# Side-chain swaps in a nanobody against a barnase inhibitor

The surface that the nanobody covers is made of helices and neighbouring loops, with a stretch rich in aspartate and glutamate lying beside a patch of aromatic side chains. It belongs to a barnase inhibitor from an unclassified Pseudanabaena, and the sequence used here may be one domain of that protein.

Target sequence: MAKHITQLLPVKPLADQNTKIFYLDGREIQDKQSFLQKVAEVMQFPDYFGYNWDAFEECITDLDWCPAAQYILIYDYPEAFSTAEPEEWMIAYDILRLAVEYWQSTDTPLGVLLFGETLTDRTL

Starting nanobody: QVQLVESGGGLVQAEGSLRLSCLVSGDVSNLKSIGWYRQAPGKQREFVARIFSDGRILYADSVRGRFTISKDNSKKTLYLQMGSLQPEDTAVYYCRLSSGETYWGQGTQVTVSS

This is the structural model for those sequences.
């Protein structure tokens, strides 16, 4: 199933001083292993993080080690991953989408911004 | 103060079963999730299974289909039913509670012999 990638935005503004913002530079992320290594570093995943998709879903729906009123993950240049390993990319994207949906029903929402050509041209 | 006490570990033969229990005591506000982690000798601690406050359940791939996580809210007890146990399941099993803060139990040893 092919999907157009859209921005996953929080309902609350970014100006809250209790917002944690994570920046993931995707230019050197071209596969599952590099994605998991870089996101764990950026989001400060604990030392029990097992570098697989189940562990990623567990940690991104947890975040107890980074308490905040809301979270924003900025994923820049996601095309490096999505073009190099599209099947693994779809798994990463699905987990990000499910995490946003999980957090939306809580008092501490998570937003994800995917910055690529598809995202910036979505409305036209 | 929240305390987690695991029990039910022991020695079991391969293909056997065990049920672990984790008794939760203290005042738990804003429960997000509760689950099981394990650490085998010489390895990093790893995720096993978790129940979220909305009832969703997440399993590690290595245990899906063999382990079942459940809870009894009236007894404040989390369970892990472990079936089809293999020597690779040998580890100390820890209960973890997430509520904006993280609480760990002291762990219970599971040893699976061939």
């Amino acid at each position: 199933m092919a999907k157009h990638i859209t921005q996953l935005l929080p309902v609350k503004p970014l100006a809250d001083q209790n917002t944690k913002i994570f920046y993931l530079d995707g230019r050197e992320i071209q596969d599952k292993q590099s994605f998991l290594q870089k996101v764990a570093e950026v989001m400060q995943f604990p030392d029990y993080f097992g570098y697989n998709w189940d562990a990623f879903e567990e940690c991104i729906t947890d975040l107890d080690w980074c308490p905040a009123a809301q979270y924003i993950l900025i994923y820049d240049y996601p095309e490096a991953f999505s073009t190099a390993e599209p099947e693994e990319w779809m798994i990463a994207y699905d987990i990000l989408r499910l995490a946003v949906e999980y957090w939306q029903s809580t008092d501490t929402p998570l937003g994800v911004l995917l910055f690529g050509e598809t995202l910036t041209d979505r409305t036209l | 103060q929240v305390q987690l006490v695991e029990s039910g570990g022991g020695l079991v033969q391969a293909e056997g079963s065990l049920r672990l229990s984790c008794l939760v005591s203290g005042d738990v506000s804003n429960l997000k999730s509760i689950g099981w982690y394990r650490q085998a000798p010489g390895k990093q601690r790893e995720f096993v299974a978790r129940i979220f406050s909305d009832g969703r359940i997440l399993y590690a791939d290595s245990v899906r289909g063999r382990f079942t996580i459940s809870k009894d809210n009236s007894k404040k007890t989390l369970y892990l039913q472990m079936g089809s146990l293999q020597p690779e399941d040998t580890a100390v099993y820890y209960c973890r509670l997430s509520s904006g803060e993280t609480y760990w139990g002291q762990g219970t040893q599971v040893t699976v012999s061939s």

All structures and outcomes below are computed from models of the interface, and none is measured. Residues are numbered sequentially along each chain, without an antibody numbering scheme. Each design applies one or more swaps to the best design so far, the incumbent, and is compared with it.

## The acidic stretch around target E58, D62 and D64

The first design is R96->G. In the starting nanobody, this CDR3 arginine forms salt bridges with target E58, D62 and D64. The variant is a poorer predicted binder. The model cannot place it on the target with confidence, so no new contacts can be read. Glycine has no side chain, and the likely cost is the loss of a positive charge amid clustered carboxylates.

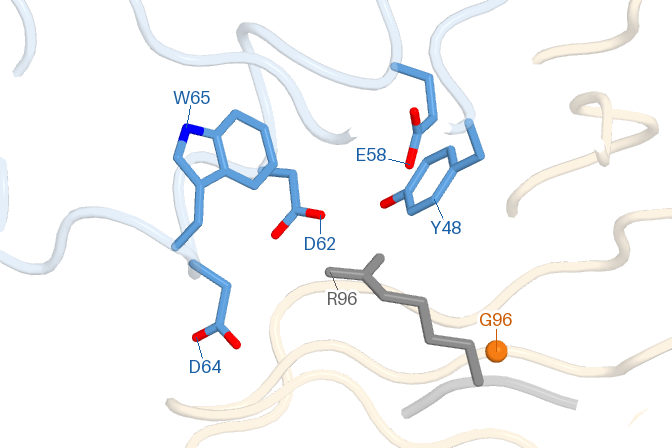
R96->G is shown near target Y48, E58, D62, D64 and W65, with the old side chain in gray, the new residue in orange and the target's residues in blue. Throughout, dashed lines are the polar contacts of just the one model drawn; the discussion ignores those that don't recur across predictions.

S33->T/T102->S pairs a CDR1 serine that has no steady target contact with a CDR3 threonine that hydrogen-bonds to target D64. Predicted affinity decreases, and the binding orientation becomes uncertain. Both swaps keep a hydroxyl and only add or remove a methyl group. The known contacts do not explain the result, and neither swap can be singled out.

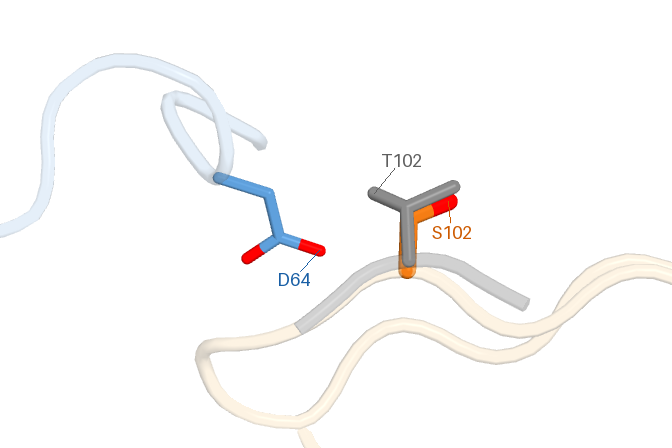
The binder's T102->S swap is shown beside target D64.

R50->N/R96->Y changes the same CDR3 arginine together with one in CDR2. Binder R50 lies against target E58, forms salt bridges with E58 and D62, and hydrogen-bonds to the T61 side chain and the backbone of E58 and T61. By the model, this design is far less likely to bind, and it has no reliable placement. Asparagine and tyrosine can form hydrogen bonds, but both are neutral. Removing so much positive charge opposite the acidic stretch is a plausible cause, although the share of each swap is unknown.

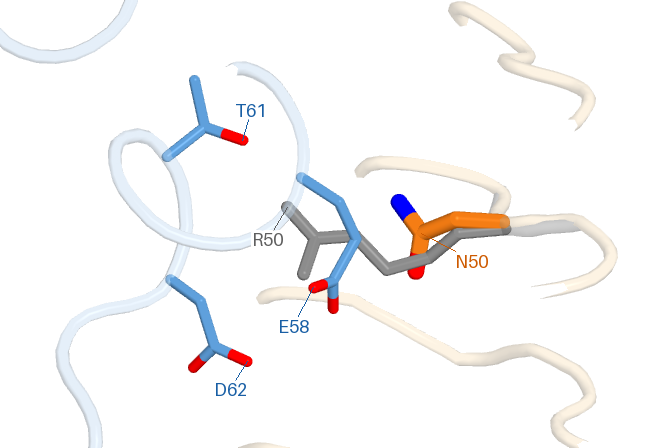
R50->N is shown with target E58, T61 and D62, with the variant laid onto the earlier design's pose.

In S98->V/E101->D, both swaps fall in CDR3, where S98 hydrogen-bonds to target D64 and E101 only grazes it. The modelled interaction gets weaker, again without a dependable structure of the complex. Valine cannot donate the hydrogen bond that serine does, which may matter beside a carboxylate. A contribution from the shorter acid at binder position 101 cannot be excluded.

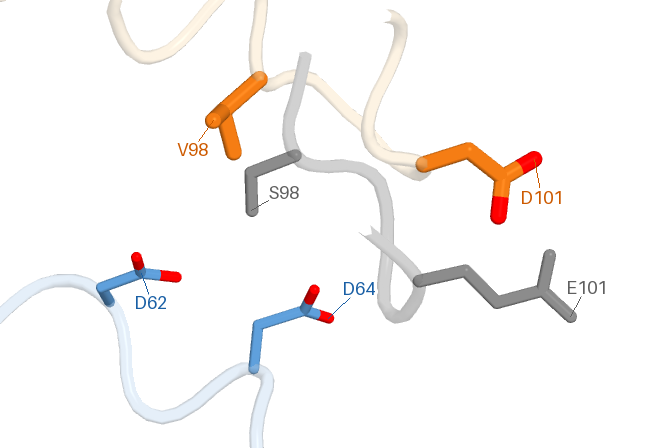
The binder's S98->V/E101->D swaps are shown near target D62 and D64.

## CDR2 between target E57 and Y102

R56->K replaces a CDR2 arginine that forms a salt bridge with target E57. The swap is predicted to diminish binding, and the model settles on no clear arrangement of the chains. Since lysine keeps the charge, the position probably benefits from arginine's greater reach or its flat, hydrogen-bonding guanidinium group. The starting nanobody remains the incumbent.

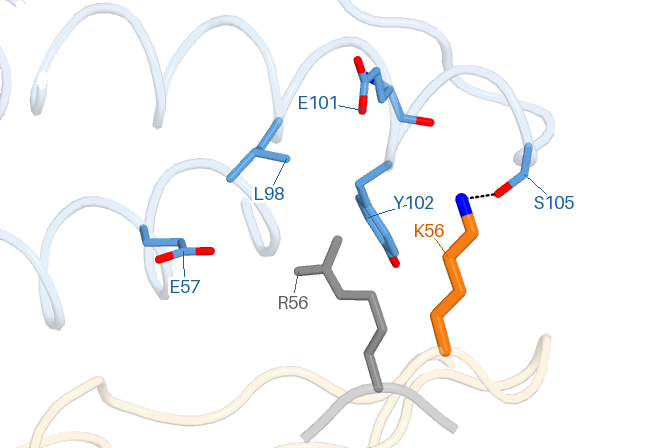
R56->K is shown among target E57, L98, E101, Y102 and S105.

F52->L alters a CDR2 phenylalanine that rests against target T61 and Y102. This design is a better predicted binder and becomes the incumbent. Leucine keeps both contacts. Nearby, binder D54 now packs against target Y102 and binder R56 hydrogen-bonds to the backbone of target L98, while binder R50 gives up its salt bridge with D62. A smaller hydrophobic side chain may let CDR2 settle more closely against the helix that carries Y102.

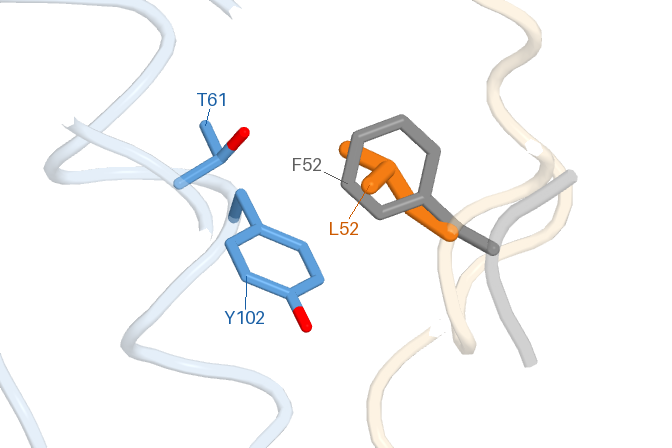
F52->L is shown against target T61 and Y102.

L52->R then puts a long, charged side chain in place of the leucine touching target T61 and Y102. Predicted affinity falls, so leucine stays. The arginine reaches Y102 but no longer packs against T61. The newly formed contacts of binder D54 and R56 disappear, as does the bond from R50 to the T61 backbone. Gains elsewhere, including a salt bridge from binder K32 to target D64, do not compensate. Despite the acids nearby, this spot appears to suit a compact nonpolar group.

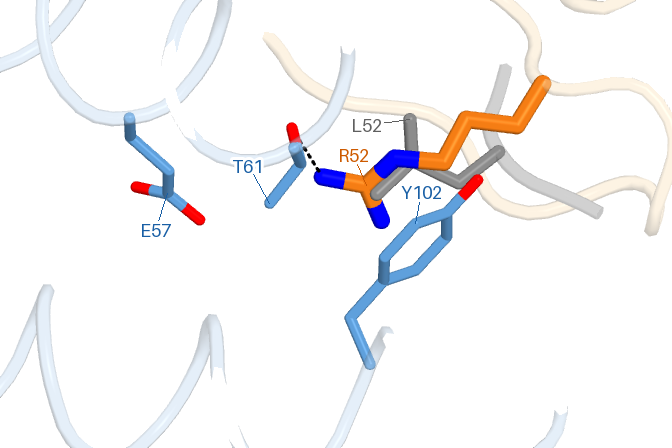
L52->R is shown with target E57, T61 and Y102.

## CDR1 and CDR2 across the acidic and aromatic patches

K32->R/R50->K exchanges the basic residues at two positions. In the incumbent, K32 of CDR1 lies against target W103 and hydrogen-bonds to Y102 through its backbone. Binder R50 packs against target E58 and D62, forms a salt bridge with E58, and hydrogen-bonds to T61 and the backbone of E58 and T61. The modelled interaction gets stronger, and both swaps are carried forward.

R32 retains the lysine's contacts and adds a salt bridge with target D64 and a hydrogen bond to T108. K50 keeps the contacts with E58 and the T61 side chain, but loses those with D62 and the T61 backbone. Binder G100 also gains a backbone hydrogen bond to D64. Arginine's ability to span the aromatic and acidic patches from position 32 is a reasonable explanation, though neither swap is tested alone.

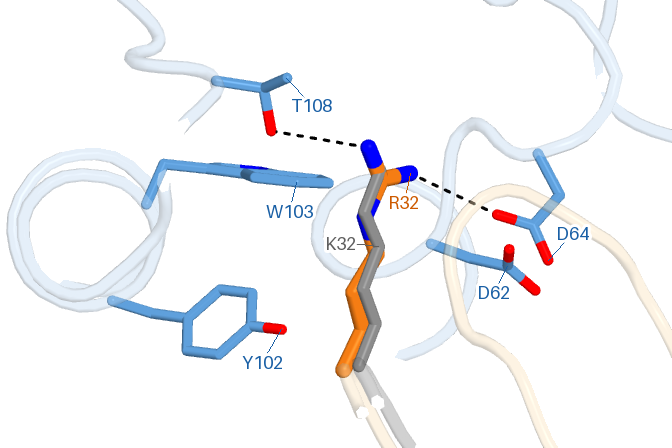
K32->R is shown with target D62, D64, Y102, W103 and T108.

R56->W/E101->R replaces the binder arginine that now lies against target L98 and bonds to its backbone, along with the CDR3 glutamate at the fringe of target D64. The result is a much poorer predicted binder. W56 only brushes target E57, and R101 forms no salt bridge with D64. Binder R32 loses its bond to T108 and K50 its bond to T61, although K50 gains a salt bridge with D62 and S53 a hydrogen bond to Y102. Together with the lysine result, this suggests that position 56 needs arginine's particular geometry, but R101 may share the blame.

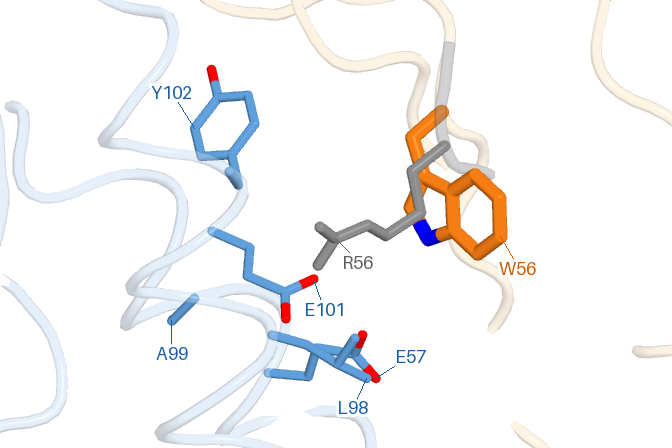
R56->W is shown near target E57, L98, A99, E101 and Y102.

S53->R/G100->H enlarges two small binder residues. S53 in CDR2 sits at the margin of target Y102, S105 and T106, and G100 in CDR3 bonds to D64 through its backbone. Predicted affinity decreases sharply. R53 makes only glancing contact with Y102 and T106, and H100 has no steady partner. Binder K50 again trades its T61 bond for a salt bridge with D62, and framework Q44 loses its bond to the backbone of target D47. Glycine may allow a loop shape that points the backbone toward D64, though the effect of R53 is not separable.

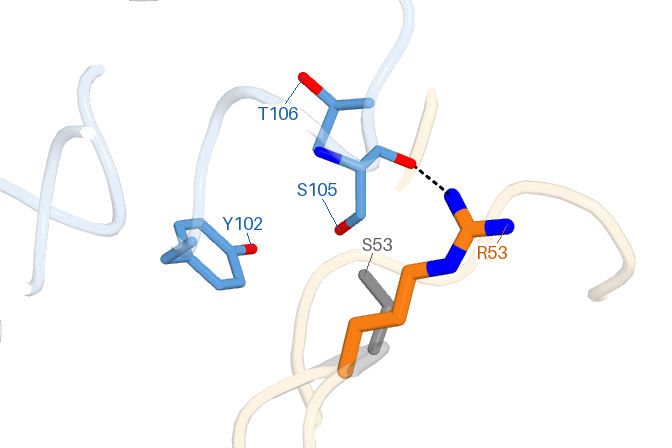
S53->R is shown beside target Y102, S105 and T106.

## The rim near target D54, E57 and D64

Y59->F/E101->I changes two peripheral binder residues: Y59 in CDR2 scarcely meets target D54, and E101 is just as marginal at D64. The pair is predicted to boost binding and gives a new incumbent. F59 and I101 remain on the periphery, so direct contacts do not account for the gain. Removing a negative charge near the acidic stretch could help, but this design does not isolate that effect.

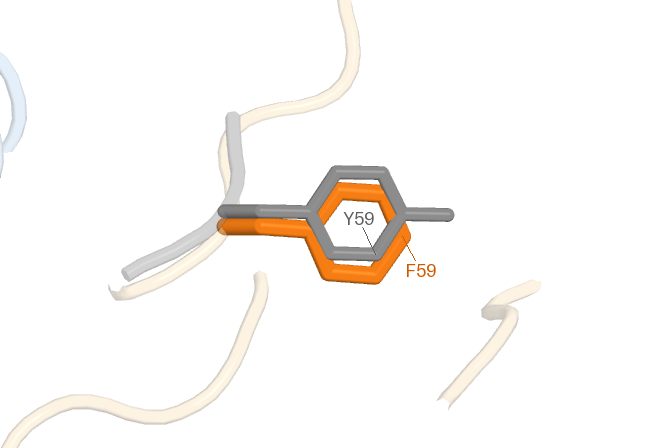
Y59->F is shown with no target residue close enough to be drawn.

L58->I/F59->Y swaps a binder leucine that packs against target E57 for its isomer, and restores the hydroxyl at the rim near target D54. Predicted affinity is essentially unchanged, and the incumbent is kept. I58 packs against E57 as leucine does, and Y59 stays marginal. Tolerance of the returning tyrosine hints that I101 matters more than F59 in the preceding gain, although the accompanying swap leaves this uncertain.

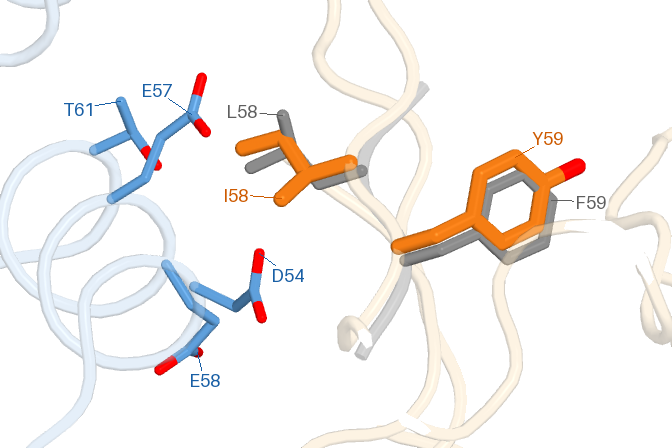
The binder's L58->I/F59->Y swaps are shown near target D54, E57, E58 and T61.

## The CDR2 loop and its neighbours

D54->V replaces the binder aspartate that packs against target Y102. By the model, the variant is less likely to bind. Valine makes only light contact with Y102 and S105, and binder R56 loses its hydrogen bond to the L98 backbone. A side chain branched close to the backbone may fit this turn poorly, so extra hydrophobicity need not improve packing on the tyrosine.

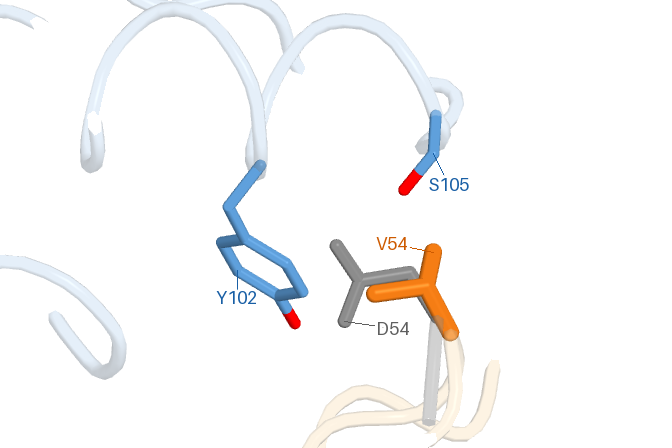
The binder's D54->V swap is shown with target Y102 and S105.

R56->I/R96->A removes the arginine that holds target L98 and the one that forms salt bridges with D62 and D64. The modelled interaction gets much weaker. Neither replacement makes steady contact, and the nanobody shifts on the target. This agrees with the earlier single swaps at both positions and suggests that these arginines help fix the orientation.

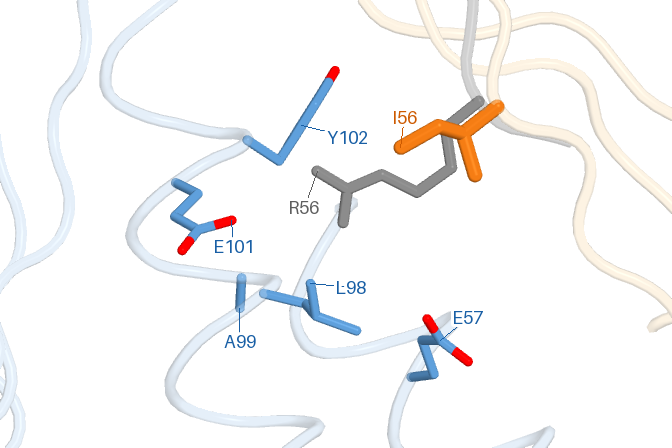
R56->I is shown near target E57, L98, A99, E101 and Y102.

D54->N/F59->Y changes the binder aspartate against target Y102 and the phenylalanine at the edge of target D54. The design is about as likely to bind as the incumbent, by the model, and is not adopted. N54 still packs against Y102, Y59 stays peripheral, and R56 exchanges its L98 backbone bond for a salt bridge with E57. Set beside the valine result, this suggests that an aspartate-like shape and polarity matter more than charge at binder position 54.

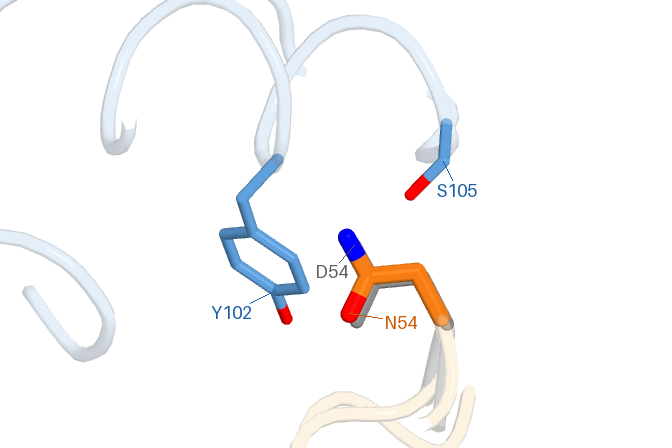
The binder's D54->N swap is shown with target Y102 and S105.

I34->M/L58->I combines a CDR1 isoleucine that has no steady target contact with the leucine against target E57. Predicted affinity holds level, so neither swap is carried forward. M34 also stays out of steady contact, and I58 again covers E57. Both positions appear to accept these similar hydrophobic side chains.

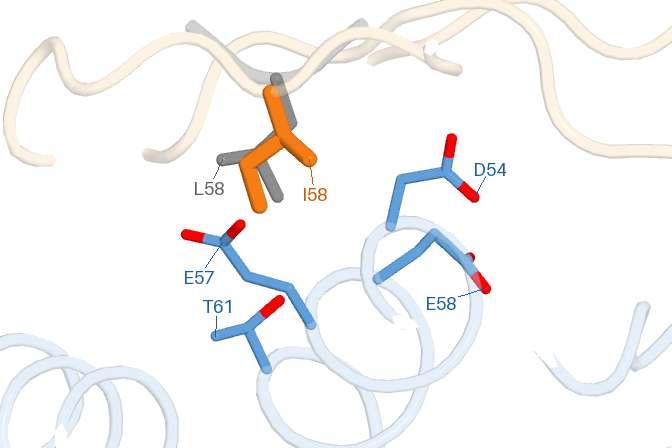
The binder's L58->I swap is shown near target D54, E57, E58 and T61.

## The resulting interface

The best design carries K32->R/R50->K/F52->L/Y59->F/E101->I. It is a far better predicted binder than the starting nanobody, and its interface is modelled with confidence.

Final nanobody: QVQLVESGGGLVQAEGSLRLSCLVSGDVSNLRSIGWYRQAPGKQREFVAKILSDGRILFADSVRGRFTISKDNSKKTLYLQMGSLQPEDTAVYYCRLSSGITYWGQGTQVTVSS

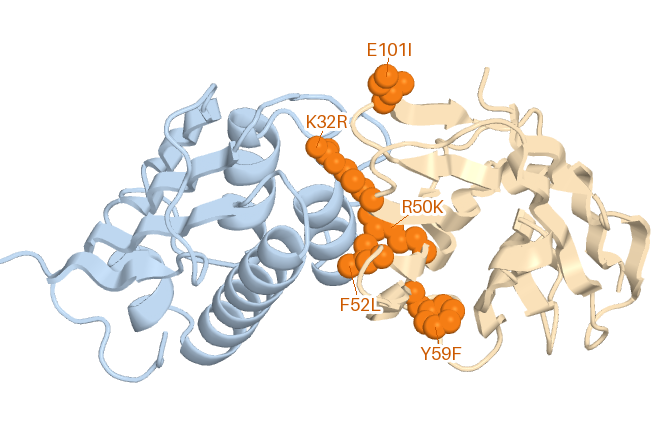
The whole final complex is shown with the target in pale blue, the binder in pale orange and the side chains that differ from the start as orange spheres.

## What this target wants from a binder

The predictions favor well-placed positive charge along the acidic stretch. Binder R96 pairs with target D62 and D64, K50 engages E58 and T61, and R32 links D64 to Y102, W103 and T108. CDR3 surrounds D64 with hydrogen bonds from S98, T102 and the backbone of S99 and G100, so the small residues there are best retained. Framework Y37 and F47 cover target E58, and Y37 also reaches Y48, though neither binder position is varied.

In CDR2, the models favor leucine at 52 against target T61 and Y102, aspartate or asparagine at 54, arginine at 56, and leucine or isoleucine at 58. Position 59 seems to accept phenylalanine or tyrosine, and isoleucine at 101 is a tentative preference.

The predictions argue against replacing R56 or R96, placing valine at 54, or enlarging positions 53 and 100 together. They also discourage adding positive charge indiscriminately: the designs that introduce arginine at binder position 52, 53 or 101 are all poorer predicted binders, and in none does the new arginine form a salt bridge with the target.